Interviewer: The target is a nuclear transport factor 2 family protein from Nocardiaceae, possibly just one domain of it: MSADQNKEIVKKYWLTFCTPNAQEAFDLMADDATWHVMGTGGVAQTGPVSKEVFKSMMLLSGGSQHPDRKADSMFPGGLTLSLKSIIAEGDHVVLEGESHSTVANGNNYNNLYSIHFELKNGKIQTVREYMDTKHQFDAASDVMHLAAD

The binder is an antibody Fv, which starts as: VH: EVQLQESGPSLVKPSQTLSLTCSVTGDIENVGSVSWIRKFPGNKLEYMGYIYKDGKTYYHPSLKSRISITRDTSKNQYYLQLNSVTTEDTATYYCASFLYIVWGAGTTVTVSS VL: DIVLTQSPATLSVTPGDSVSLSCRASQSVEELLHWYQQKSHESPRLLIKYADTLDSGIPSRFSGSGSGTDFTLSINSVETEDFGMYFCQQDYSYPSTFGGGTKLEIK

Where do they meet?

Designer: Mainly along the target's helical residues E8, K11, K12, L15, D27 and L28, and the loop from T19 to N21. H: and L: mark the antibody's heavy and light chains, each numbered sequentially, and target residues have no prefix. Every structure and outcome here is a computed prediction, not a laboratory measurement.

Interviewer: With the starting design as the reference, what do L:E30G, L:S93F and L:Y94W do?

Designer: That mutant is predicted to bind far worse. In the reference, L:E30 rests against T80, while in CDR-L3, L:S93 grazes P20 and N21 and L:Y94 makes a backbone hydrogen bond with N21. The mutant has no reliable placement. Two bulkier rings may crowd the target loop, though the glycine could also matter.

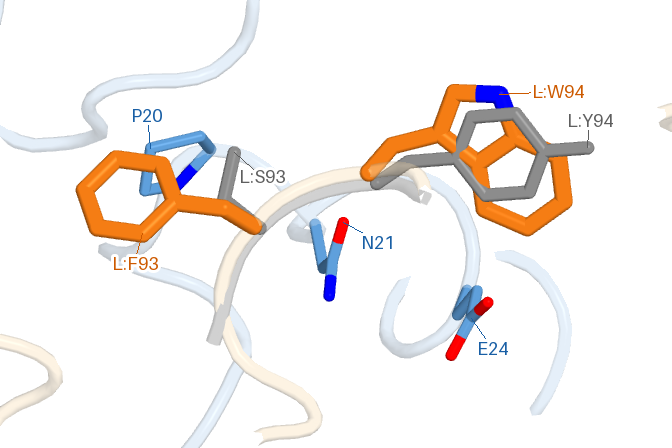
L:Y94W and L:S93F are overlaid on the reference pose near P20, N21 and E24, with old side chains gray, new ones orange and target residues blue. Throughout, dashed lines are the polar contacts of just the one model drawn; the description keeps to bonds found in a majority of the models.

Interviewer: What about L:Y92Q with L:S96E?

Designer: Computed binding goes down sharply. L:Y92 lies against T19 and P20 and has a backbone hydrogen bond with T19, whereas L:S96 has no lasting contact. The mutant's position is uncertain. Glutamine gives up a flat ring suited to proline, and the glutamate may be unwelcome near E24.

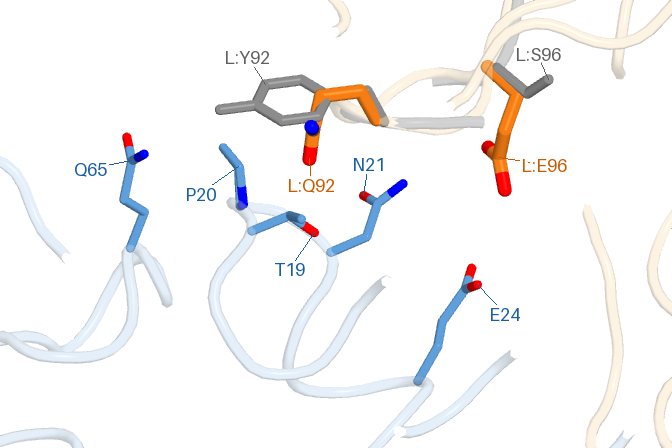
L:Y92Q and L:S96E are overlaid on the reference pose with T19, P20, N21, E24 and Q65.

Interviewer: And L:Y92Q paired with H:N30K?

Designer: The predicted effect is again strongly negative. H:N30 touches M1 in the reference, but no dependable interface forms in the mutant. The recurrence of L:Y92Q makes it a suspect, although it never appears alone.

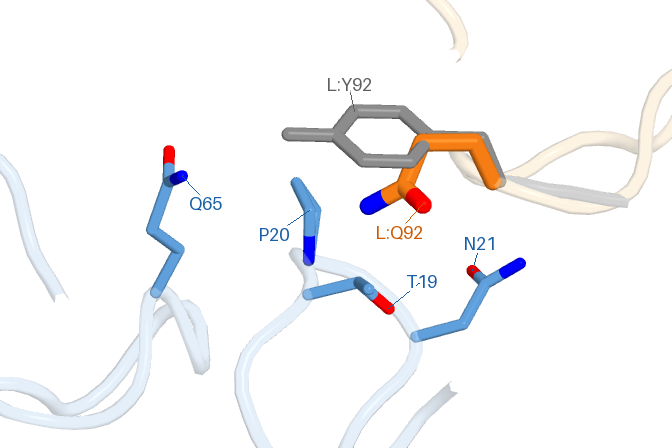
L:Y92Q is overlaid on the reference pose beside T19, P20, N21 and Q65.

Interviewer: How do L:Y50R and L:T53Y fare?

Designer: They are expected to reduce affinity greatly. In CDR-L2, L:Y50 sits against K11 and L15, and L:T53 hydrogen-bonds to K11. With both replaced, the docking is unresolved. Arginine plausibly brings positive charge too close to K11 and K12, and tyrosine may be too long to take over the threonine's bond.

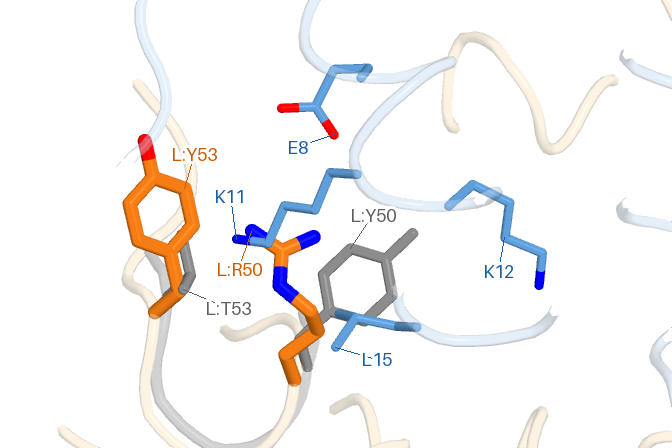
L:Y50R and L:T53Y are overlaid on the reference pose with E8, K11, K12 and L15.

Interviewer: What happens with H:L99T, L:E30P and L:L32F?

Designer: Together they are predicted to diminish binding severely. The original residues touch L28, T80 and L15, respectively, and the mutant finds no convincing fit. Threonine offers less hydrophobic surface, proline restricts the backbone and phenylalanine needs more room, so any of them could be responsible.

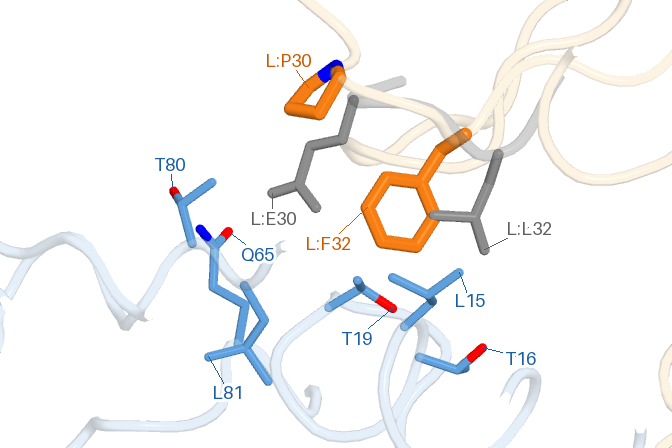
L:L32F and L:E30P are shown with L15, T16, T19, Q65, T80 and L81.

Interviewer: What about H:Y50F and H:K56Y in CDR-H2?

Designer: This pair is predicted to bind much worse. H:Y50 only brushes E24, and H:K56 has no consistent partner, yet the mutant cannot be placed with confidence. Those sparse contacts don't explain the loss.

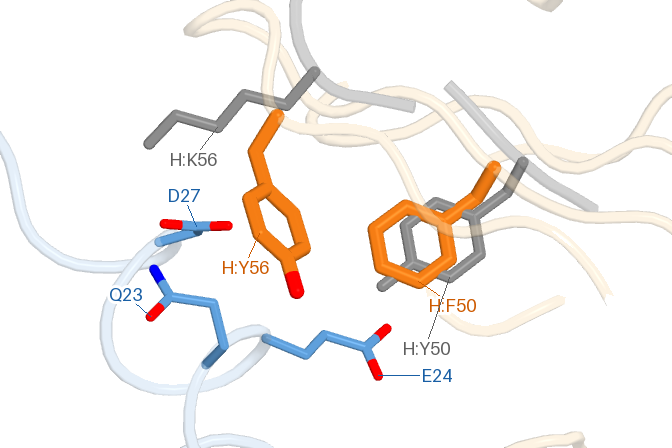
H:K56Y and H:Y50F are shown near Q23, E24 and D27.

Interviewer: Suppose the changes are H:K56S, L:Y94W and L:S96L.

Designer: Computed binding goes down steeply, leaving no trustworthy pose. Of the three original residues, only L:Y94 has a steady contact, its backbone bond with N21. Both mutants carrying tryptophan there lose ground, which suggests a poor fit without isolating it.

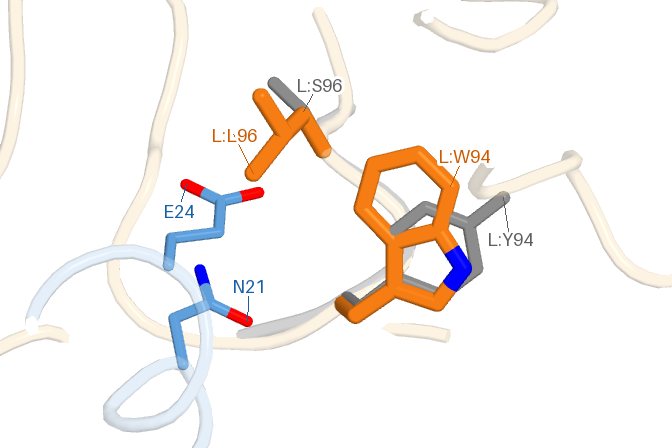
L:Y94W and L:S96L are overlaid on the reference pose beside N21 and E24.

Interviewer: And H:Y50F, H:L99Y and L:Y94M?

Designer: The predicted effect is heavily negative. The reference's contacts with E24, L28 and N21 give way to an ill-defined complex. Since neither threonine nor tyrosine at H:99 appears in a favorable mutant, leucine's size and nonpolar character may suit that spot. Likewise, the trouble at L:94, if any, cannot be bulk alone, because methionine is smaller than tyrosine.

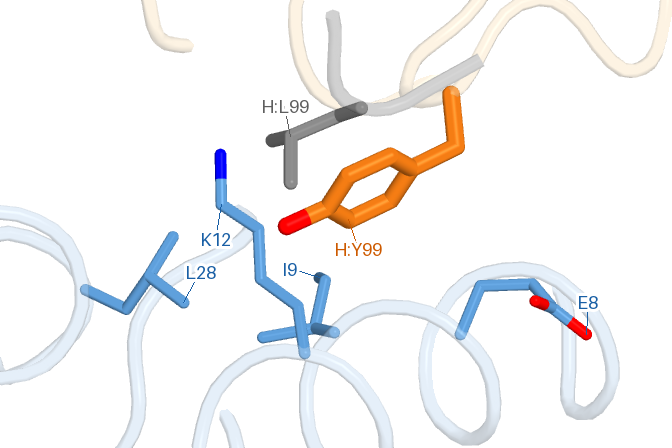
H:L99Y is shown among E8, I9, K12 and L28.

Interviewer: What comes of H:Y58H, H:F98W and L:Y92T?

Designer: They are expected to reduce affinity by a wide margin. In the reference, H:Y58 skims Q23, H:F98 leans on K12, and L:Y92 covers T19 and P20. The mutant settles into no clear orientation. Tryptophan may be too large beside K12, and threonine too short to cover P20.

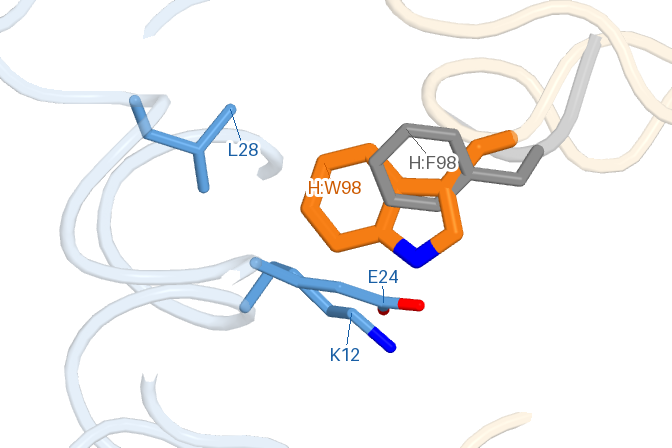
H:F98W is overlaid on the reference pose with K12, E24 and L28.

Interviewer: How about H:F98Y, L:D91M and L:Y92F?

Designer: That combination is predicted to bind far worse, and its geometry is doubtful. The aromatic swaps only add a hydroxyl near K12 and remove one near the T19 loop. L:D91M is more drastic: the aspartate has a salt bridge with K12 and a backbone bond with N21. Methionine removes a like charge near E24 but cannot make that salt bridge.

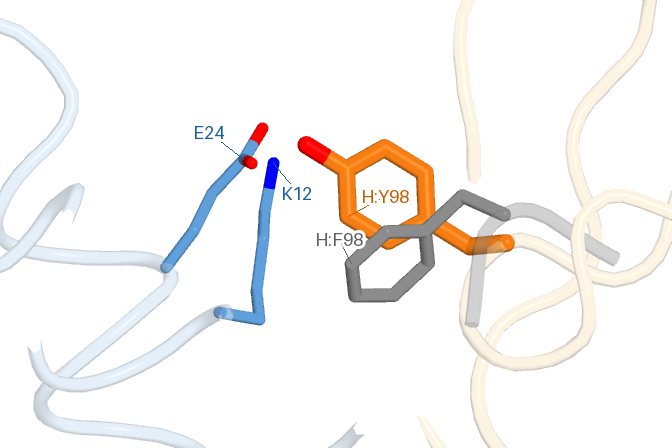
H:F98Y is overlaid on the reference pose next to K12 and E24.

Interviewer: And H:D27N, H:K53R and L:D91S?

Designer: Computed binding goes down just as markedly, with no credible docking. H:D27 hardly reaches M1, and H:K53 lies against K123. Serine, like methionine, leaves L:91 uncharged, so I infer that pairing with K12 outweighs repulsion from E24, though other changes accompany both.

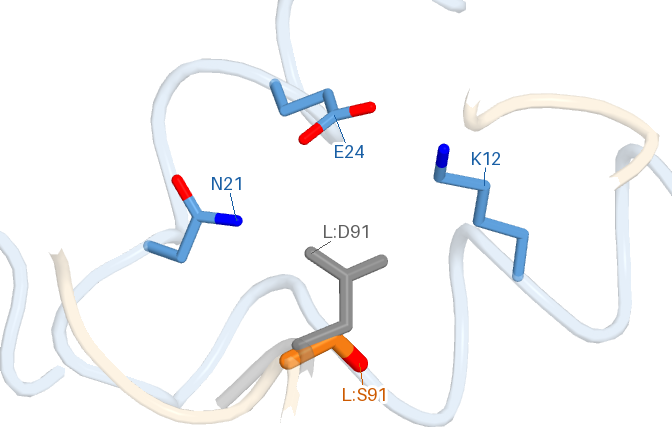
L:D91S is shown with K12, N21 and E24.

Interviewer: What do H:I101A, L:E31Q and L:T53D do?

Designer: They are predicted to boost binding greatly, and this mutant becomes the reference. At L:53, the hydrogen bond to K11 becomes a salt bridge. L:Q31 touches L15 as the glutamate did, now without a charge beside that nonpolar side chain. H:101 makes no steady contact either way. Elsewhere, H:N30 gains contact with Q5, and H:Y52 meets L28 and hydrogen-bonds to the G122 backbone. The salt bridge is an appealing explanation, but the three changes cannot be separated.

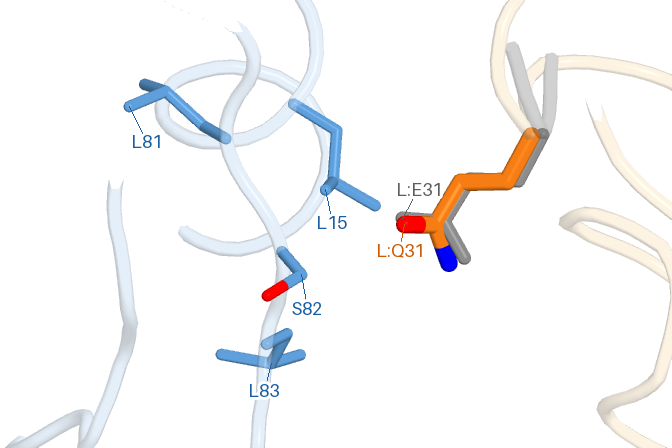
L:E31Q is shown with L15, L81, S82 and L83.

Interviewer: On that background, what about H:Y58R and L:E30N?

Designer: The pair is expected to enhance affinity, so both are carried into a new reference. H:Y58, which by now lies against E24 and D27 and hydrogen-bonds to D27, gives way to an arginine that bonds to N21. Positive charge may suit this acidic neighborhood, although no salt bridge appears. L:N30 has only a faint contact with T80, suggesting that the glutamate's packing is dispensable. H:N30 trades its Q5 contact for a hydrogen bond to S2, H:F98 gains L28, and H:K56 loses its contact with D27.

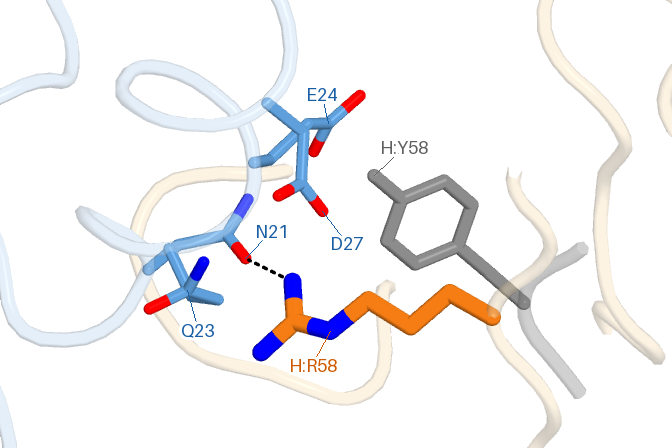
H:Y58R is shown with N21, Q23, E24 and D27.

Interviewer: What happens on adding H:V31A, H:Y52I and L:Y92N?

Designer: The predicted effect is negative, so the reference stays. H:A31 loses the valine's marginal contact with Q5, and H:I52 touches D27 where the tyrosine touched L28. L:N92 keeps the backbone bonds with T19 and N21 and still touches T19, but loses the P20 packing and a hydrogen bond to Q65. That suggests the tyrosine adds contacts without being essential for docking.

Elsewhere, H:Y50 gains a bond to D27 and H:F98 reaches E24, but the H:N30 bonds to S2 and the H:K53 contact with M1 disappear. H:D54 also comes near the like-charged D31.

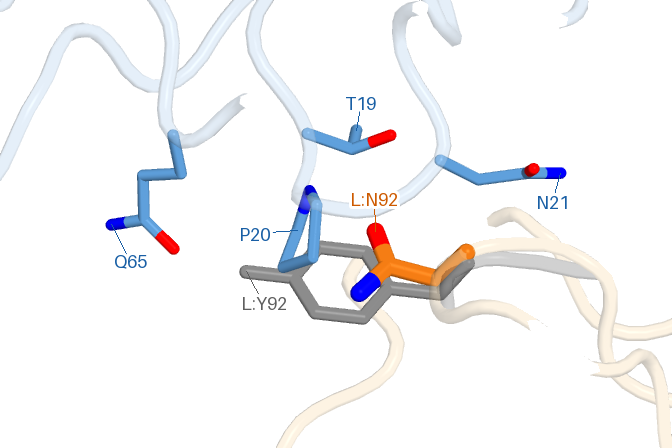
L:Y92N is shown beside T19, P20, N21 and Q65.

Interviewer: Which design is best overall?

Designer: The one carrying H:Y58R, H:I101A, L:E30N, L:E31Q and L:T53D. It is predicted to bind far better than the start, with a confidently modelled interface: VH: EVQLQESGPSLVKPSQTLSLTCSVTGDIENVGSVSWIRKFPGNKLEYMGYIYKDGKTRYHPSLKSRISITRDTSKNQYYLQLNSVTTEDTATYYCASFLYAVWGAGTTVTVSS VL: DIVLTQSPATLSVTPGDSVSLSCRASQSVNQLLHWYQQKSHESPRLLIKYADDLDSGIPSRFSGSGSGTDFTLSINSVETEDFGMYFCQQDYSYPSTFGGGTKLEIK

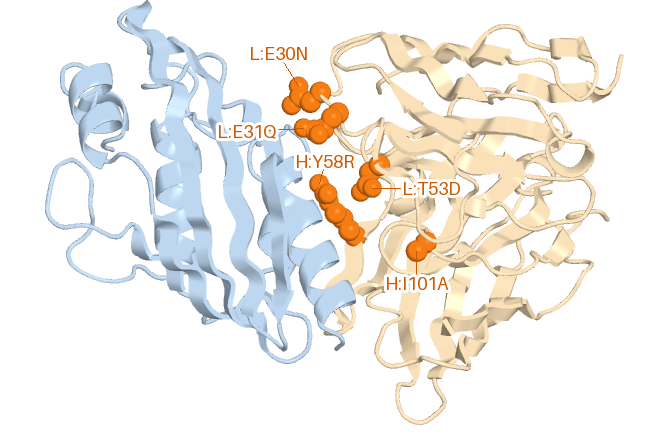
The whole final complex has the target in pale blue, the binder in pale orange and the side chains that differ from the start as orange spheres.

Interviewer: So what does this target want from a binder?

Designer: The predictions favor complementary charges along the helix, with aspartates at L:53 and L:91 for K11 and K12, and L:K49 for E8. Around them go hydrophobic and aromatic side chains: L:L32 and L:Y50 on L15, H:F98 across E8, I9, K12 and L28, H:L99 on K12, and H:Y52 on L28.

The T19 to N21 loop is held by CDR-L3 backbone bonds, tyrosines at L:92 and L:94, and a long hydrogen-bond donor, H:R58. At the edge, H:N30 bonds to S2, H:D54 pairs with K123 and H:K56 with D31. Neutral amides are accommodated at L:30 and L:31.

The predictions argue against neutralizing L:D91, putting positive charge at L:50, replacing L:Y92 or L:Y94, or enlarging H:F98, H:L99 or L:L32. Every mutant combines changes, so each of these single-position preferences remains an inference.